The target is a bacterial FeS cluster biogenesis domain-containing protein, or possibly one domain of it, and the binder is a 121-residue nanobody.

Target sequence: MFGLTTDEVKVTAAAREHLKRVVGGHAGLRLMILKGKGCGGNEYDLRGVTNDTIDPTDDRLEVEEGLTIFIPKTDVLMLFGTTIDYVEDSVGNRRIEIINPNEKGKCGCGLSVSF

Starting nanobody: QVQLVESGGGSVQAGGSLRLSCAASGYIFGPLNSAWFRQAPGKGDERVAVIRPKQHMKNYADSVKGRFTISQDNAKNTVYLQMNSLKPEDTALYYCASNGRKHDDTGQPNWGQGTQVTVSS

The two are predicted to dock like this:
Amino acid sequence: MFGLTTDEVKVTAAAREHLKRVVGGHAGLRLMILKGKGCGGNEYDLRGVTNDTIDPTDDRLEVEEGLTIFIPKTDVLMLFGTTIDYVEDSVGNRRIEIINPNEKGKCGCGLSVSF
Amino acid sequence: QVQLVESGGGSVQAGGSLRLSCAASGYIFGPLNSAWFRQAPGKGDERVAVIRPKQHMKNYADSVKGRFTISQDNAKNTVYLQMNSLKPEDTALYYCASNGRKHDDTGQPNWGQGTQVTVSS
């Protein structure tokens, strides 16, 4: 029922290209904040969903044909203004990066965040 | 504990105005994102407005754009929804939410109970 726009949650061109491959035959990808993780207390999770597993109360971001991002109603306010990017580190490894202005900080391990 | 309490609802004729308030206790709005939602009978929820203080931005549903304004008063620890040019289709239970978290919280947002707005033609 709820719709998001790319002004509210952004997905860079590099991320779109990568995530379309990740989605495969699924209905889309679900971006969540997992609680009780690491030293920061929270971690992001991005996983495939099927039509059978879609939560009807999720917000939906139609990024482009073949890529829909779902966000739980409970997480969406924490994720407003987020950019989903696909980046390469100094040694050539590539990963999805969640750039969220609502974070208070990241843990020293780099995997968990505080809000 | 942590609570959001809405007020300012009521009955009004089409074309009228109302100002809703969402007052927080147990935490401070400050830099947190907040939103107003509405639920009409027999329909799903609609997110009508979002305020993002850190980015100095506001977002509105197309159905209310130009008529509704969300705002925040940090001195009063209150988020507002100014509703102008009201229409019968704006009739709903209006409730607020915030991305504020309890001190021992697992990251769940806080939800208000809602205030009824009824717009008669």

The site takes in the target's helical stretch from Lys73 to Met78, neighbouring loops and strands, and both ends of its chain. Nanobody numbering is sequential. Every complex here is a computed model, and every binding outcome is a prediction drawn from it, with nothing measured. Each candidate makes substitutions in the best nanobody so far, called the reference.

## Candidate 1

How do Gln55Phe and Asn59Asp affect binding strength?

Predicted strength decreases. In the reference, these CDR2 residues lie against the target, Gln55 on Pro101 and Asn59 on Glu8 and Phe80. An aspartate might repel the target's Glu8, but the candidate has no reliable pose in which to check. Neither substitution is kept.

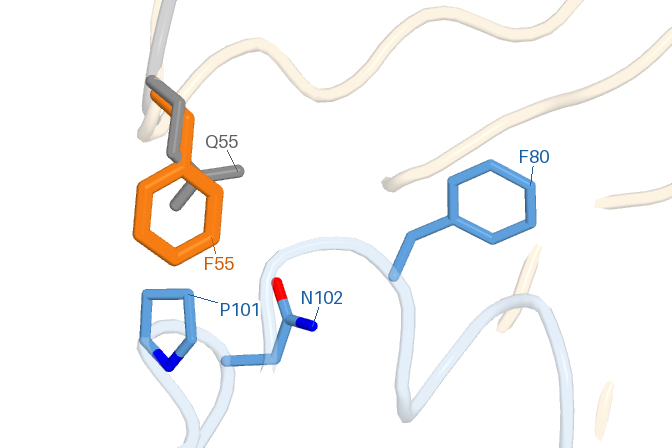
Gln55Phe, overlaid on the reference pose near target Phe80, Pro101 and Asn102, with the old side chain gray, the new one orange and target residues blue. Only one of the repeated predictions is pictured each time, with dashes for its possible hydrogen bonds; the discussion ignores those that don't recur across predictions.

## Candidate 2

With Ser34Asn, Ala35Tyr and Arg101Asn, is binding increased, decreased or unchanged?

Decreased, the model predicts. In CDR1, Ser34 has no steady partner and Ala35 rests on target Leu77, while CDR3's Arg101 grazes target Phe115. Tyrosine may be too bulky to replace alanine, though the new pose is too uncertain to tell. The reference stands.

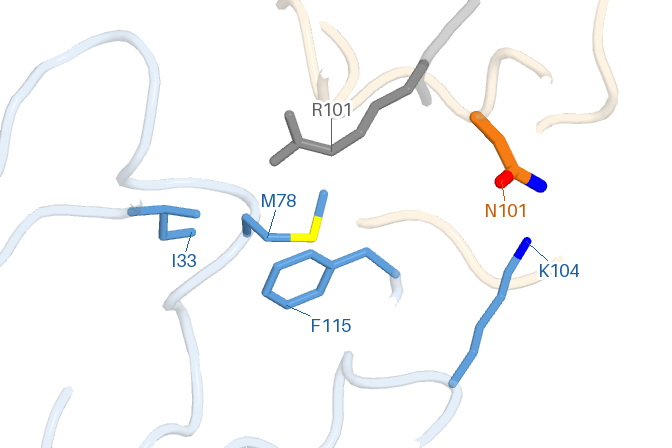
Arg101Asn, overlaid on the reference pose near target Met78, Lys104 and Phe115.

## Candidate 3

Would Asn33Val, Gly100Ser and Gly107Tyr be a step backward?

No, a predicted step forward. In CDR3, Gly107 only brushes target Thr74, whereas Tyr107 packs against target Ile33, Lys35, Met78 and Phe115 and hydrogen-bonds to Lys35 and Asp75. A ring tipped with a hydroxyl suits this mix of greasy and charged groups.

In CDR1, Val33 trades hydrogen bonds to target Asn102 and the Leu77 backbone for packing on Leu77. Position 100 has no steady contact before or after. The tyrosine is a plausible contributor, but its share is not isolated. All three substitutions enter the reference.

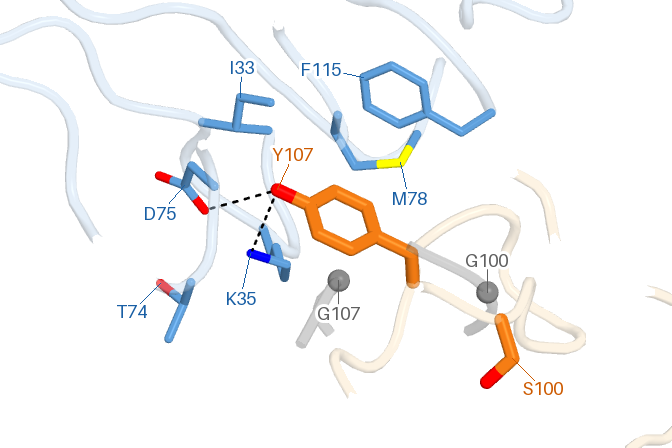
Gly107Tyr and Gly100Ser, with target Ile33, Lys35, Asp75, Met78 and Phe115.

## Candidate 4

Do Leu32Ala, Asn99Ile and Thr106Leu strengthen or weaken the complex?

They weaken it greatly in the prediction. The reference's Leu32 and Asn99 both touch target Met78, Leu32 also reaches Phe115, and Thr106 lies against target Lys35, Gly41 and Asn42. Alanine offers less packing surface, and the other substitutions remove polar groups. Without a dependable pose, the cause stays open. All are dropped.

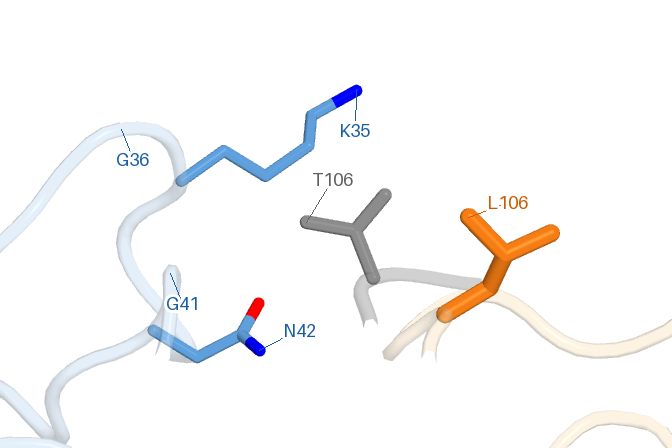
Thr106Leu beside target Lys35, Gly36, Gly41 and Asn42.

## Candidate 5

If we introduce Val50Tyr, Asp105Asn and Tyr107Thr, should the binder improve?

No, expect a steep decline. CDR2's Val50 sits on target Phe80, where tyrosine may crowd it. Asparagine cannot keep Asp105's salt bridge to target Lys104, and threonine is probably too short to span Tyr107's partners. No convincing pose emerges to test these ideas, and the reference stays.

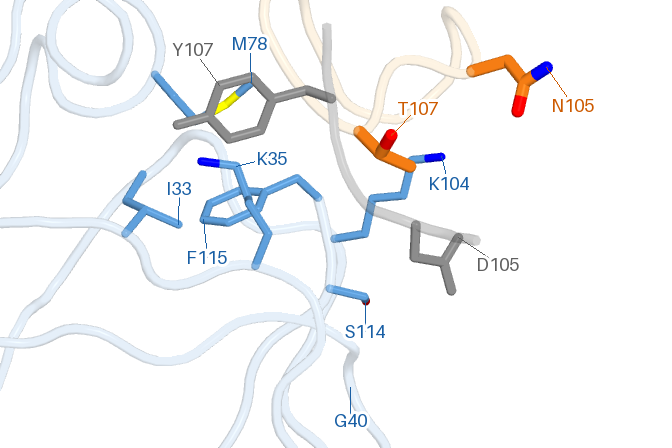
Tyr107Thr and Asp105Asn, with target Ile33, Lys35, Met78, Lys104 and Phe115.

## Candidate 6

What is the effect of Arg101His, Thr106Leu and Tyr107Phe on binding?

Negative, and strongly so in the prediction. The reference's Arg101 packs against target Phe115 and hydrogen-bonds to its backbone, and Thr106 touches target Lys35. Phenylalanine keeps Tyr107's ring but lacks the hydroxyl for bonding to target Lys35 and Asp75. That may matter, but the pose is unresolved and the substitutions cannot be separated. None is kept.

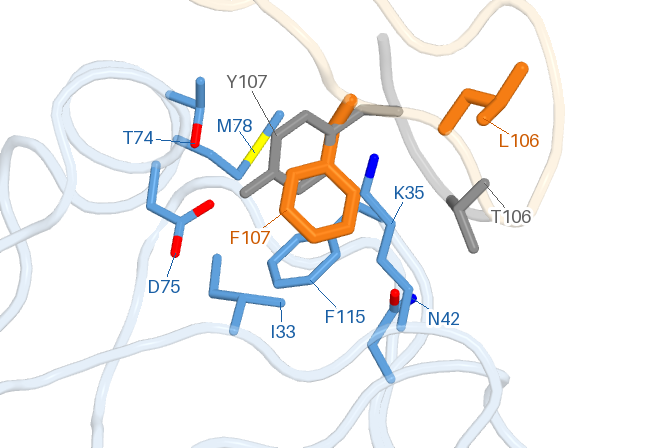
Tyr107Phe and Thr106Leu, with target Lys35, Asn42, Asp75 and Met78.

## Candidate 7

What impact does Asp105Tyr have on binding strength?

Predicted strength is about the same. This CDR3 position loses its salt bridge to target Lys104, yet still touches Ser114 and keeps its backbone hydrogen bonds to Asn42 and Phe115. The main chain seems to do the important work here, and the charge appears dispensable. The reference retains Asp105.

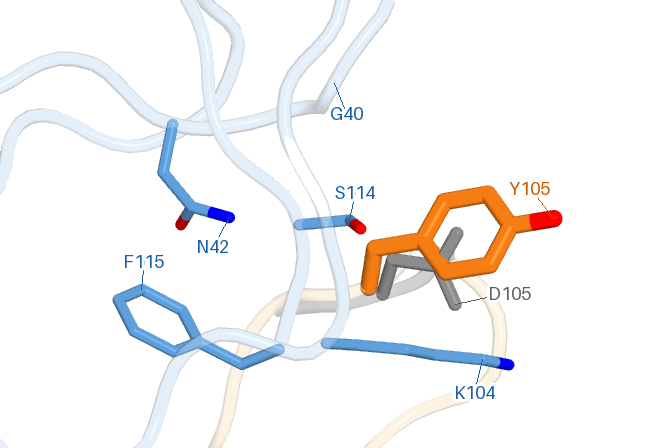
Asp105Tyr near target Asn42, Lys104, Ser114 and Phe115.

## Candidate 8

Do Val33Leu, Ser98Asp and Tyr107Leu leave binding increased, decreased or unchanged?

Decreased, by prediction. The reference's Val33 packs against target Leu77, which CDR3's Ser98 just skims. The substitutions add bulk and a charge near that hydrophobic residue, and remove Tyr107's ring and hydroxyl. Any of these could hurt, and the model finds no trustworthy pose. The reference is unchanged.

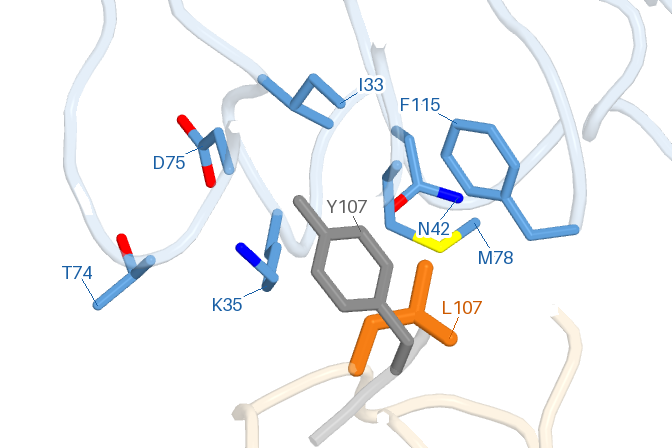
Tyr107Leu, overlaid on the reference pose among target Ile33, Lys35, Asp75, Met78 and Phe115.

## Candidate 9

Would Val50Ile, Arg101Phe and Pro109Ser set the binder back?

Yes, predicted binding worsens. Isoleucine enlarges Val50 against target Phe80, phenylalanine lacks Arg101's means of hydrogen-bonding to the target Phe115 backbone, and serine replaces CDR3's nonpolar Pro109 on target Thr74. The new pose is too uncertain for contacts to explain the loss. All three are discarded.

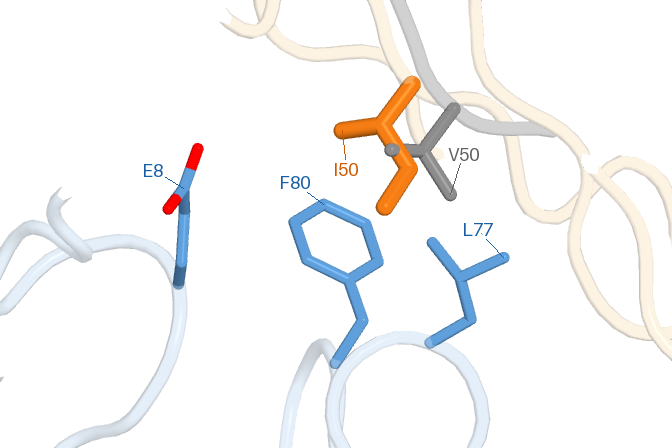
Val50Ile near target Glu8, Leu77 and Phe80.

## Candidate 10

Does Arg52Ala strengthen or weaken the complex?

It strengthens the modelled complex. CDR2's Arg52 packs against target Phe80 and hydrogen-bonds to its backbone, while alanine hardly reaches it. However, the binder's Gln55 now bonds to that backbone and to target Asn102, and its Met57 meets target Glu8, although Leu32, Phe37 and Asp45 lose some packing. Removing the long arginine may let its neighbours settle more favorably. Ala52 joins the reference.

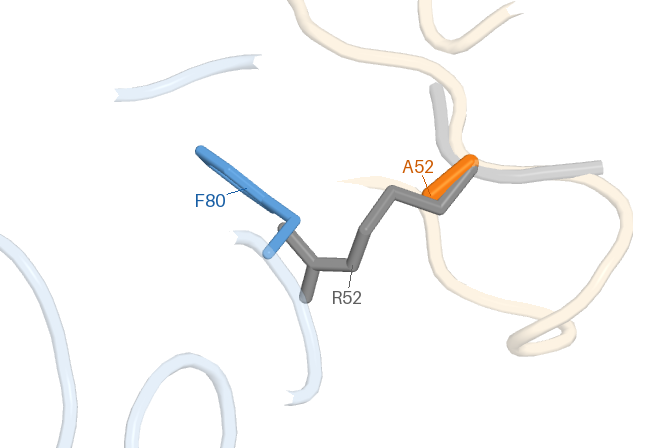
Arg52Ala beside target Phe80, with the earlier binder overlaid on the new pose.

## Candidate 11

Should we expect improvement from Met57Arg and Ser98Ala?

Yes, improvement is expected. CDR2's Met57 merely rests on target Glu8, whereas Arg57 hydrogen-bonds to the target Asp7 backbone and packs against Phe80. A positive side chain plausibly suits this acidic stretch, despite target Lys10 nearby. Position 98 only skims target Leu77 either way. The binder's Arg47 also gains a salt bridge to target Glu8, while its Arg101 loses the bond to Phe115. Both substitutions carry forward, sharing the credit.

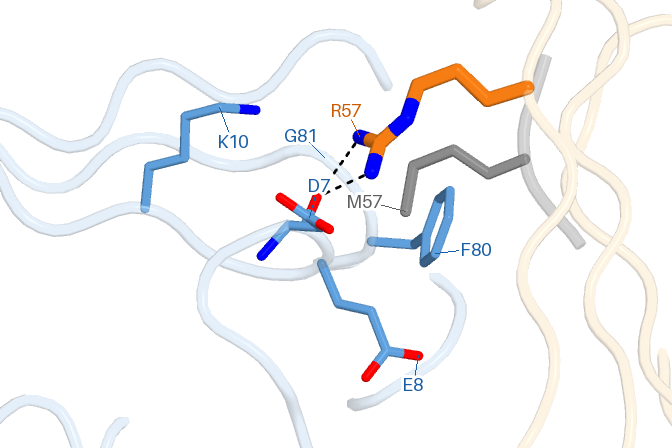
Met57Arg with target Asp7, Glu8, Lys10 and Phe80.

## Candidate 12

How do Val33Tyr, Ala35Pro and Tyr107Phe affect binding?

Negatively, by a wide predicted margin. The reference's Val33 and Ala35 sit on target Leu77, with Val33 also reaching Phe80. Tyrosine may overfill that space, proline may distort the binder's backbone, and Phe107 again lacks the hydroxyl to bond with target Asp75. No credible pose distinguishes these possibilities, and the reference holds.

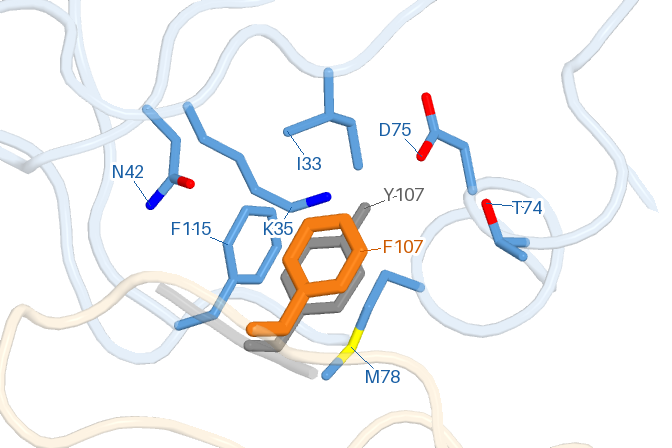
Tyr107Phe among target Ile33, Lys35, Asp75, Met78 and Phe115.

## Candidate 13

What do Ala35Phe and Asp105Phe do to binding strength?

Computed strength decreases. Phe35 reaches target Val76 as well as Leu77, but the binder's Val33 loses its hold on Leu77. Phe105 gives up the salt bridge to target Lys104 and keeps its backbone bonds. Since tyrosine alone is tolerated at 105, suspicion falls on the bulk at 35, without proof. Neither is kept.

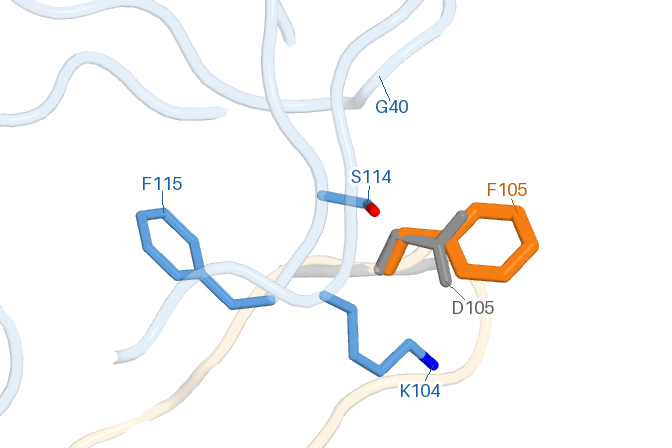
Asp105Phe near target Lys104, Ser114 and Phe115.

## Candidate 14

With Lys54Pro, Gln55Leu and Ala97Pro, does binding increase, decrease or stay level?

It decreases sharply in the prediction. Lys54 loses its hydrogen bond to the target Pro101 backbone, Gln55 loses those to target Phe80 and Asn102, and neither replacement makes steady contact. The binder's Arg57 and Asn59 also leave Phe80. CDR3's Pro97 packs against target Leu77, which alanine only grazes, but apparently cannot offset a loosened CDR2. The reference remains.

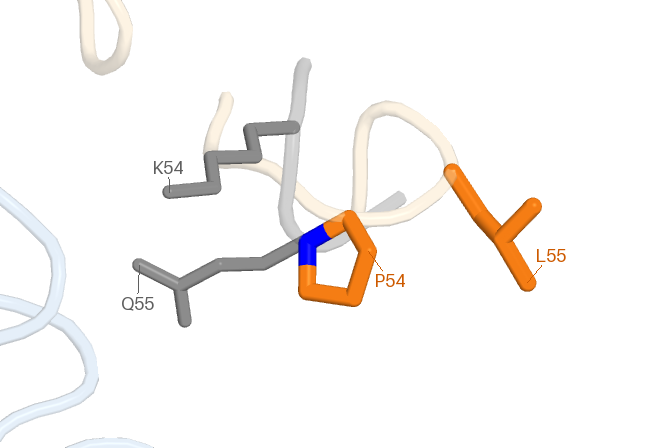
Gln55Leu and Lys54Pro, with the earlier binder overlaid on the new pose and no target residue close enough to draw.

## Candidate 15

Would His103Pro, Asp105Gly and Pro109Leu be a step backward?

No, the model predicts a step forward. Leu109 keeps proline's contact with target Thr74 and extends to hydrophobic Leu77. Gly105 gives up target Lys104 and Ser114 but preserves the backbone bonds to Asn42 and Phe115. Position 103 has no steady partner, so any effect of proline is probably on CDR3's shape. The binder's Tyr95 and Tyr107 lose hydrogen bonds to target Lys73 and Lys35, respectively. All three substitutions are adopted, with their individual effects unknown.

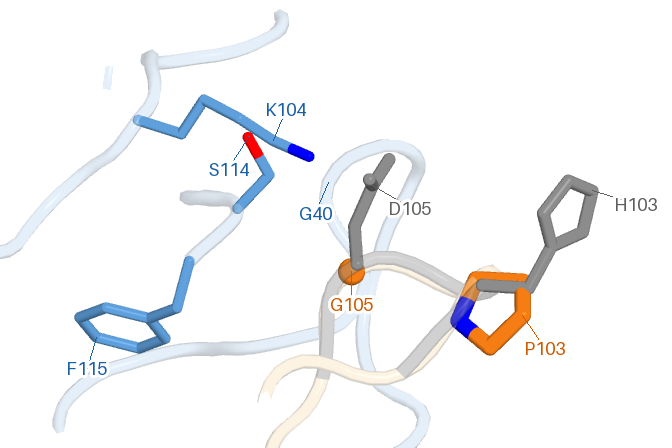
Asp105Gly and His103Pro, with target Lys104, Ser114 and Phe115.

## Candidate 16

Does Asn99Ala strengthen or weaken the complex?

It weakens the predicted complex. CDR3's Asn99 packs against target Met78 and hydrogen-bonds to its backbone. Alanine touches both Leu77 and Met78 but cannot make that bond, and the binder's Thr106 slips off target Lys35. The polar anchor seems worth more than the extra packing, so Asn99 stays.

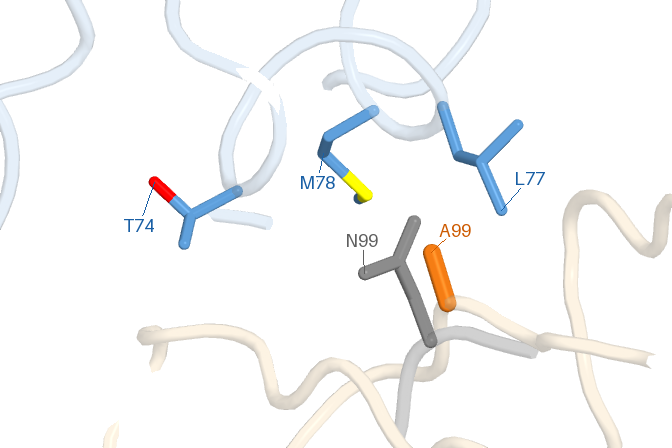
Asn99Ala near target Thr74, Leu77 and Met78.

## What the target wants

Candidate 15 is the best design overall, with predicted binding far better than the start and a moderately confident interface. It carries Asn33Val, Arg52Ala, Met57Arg, Ser98Ala, Gly100Ser, His103Pro, Asp105Gly, Gly107Tyr and Pro109Leu.

Final nanobody: QVQLVESGGGSVQAGGSLRLSCAASGYIFGPLVSAWFRQAPGKGDERVAVIAPKQHRKNYADSVKGRFTISQDNAKNTVYLQMNSLKPEDTALYYCAANSRKPDGTYQLNWGQGTQVTVSS

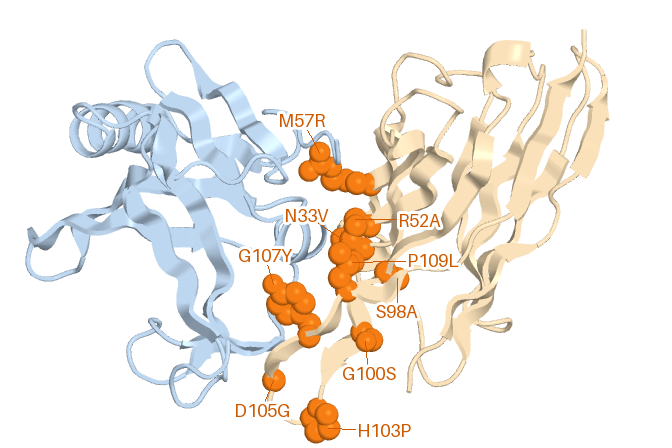
The final complex, with the target pale blue, the binder pale orange and side chains that differ from the start as orange spheres.

The predictions favor covering target Leu77 and Phe80 with compact nonpolar residues at binder positions 33, 35, 50 and 52, helped by leucine at 109. Framework Phe37 and Trp111 cover target Phe2. At binder position 107 they favor tyrosine, whose ring lies among target Ile33, Lys35, Met78 and Phe115 while its hydroxyl can reach Asp75.

Around this core, the models favor polar anchors: the binder's Asn99 to the Met78 backbone, Lys54 to the Pro101 backbone, and Gln55 to Phe80 and Asn102. The binder's Arg47 and Arg57 answer the target's acidic Glu8 and Asp7. Position 105 needs its backbone bonds more than a particular side chain.

The clearest things to avoid, each tested alone, are arginine at 52 and alanine at 99. The predictions also disfavor enlarging Val33, Ala35 or Val50 and replacing Gln55, Arg101, Thr106 or Tyr107, though that evidence comes only from combined substitutions.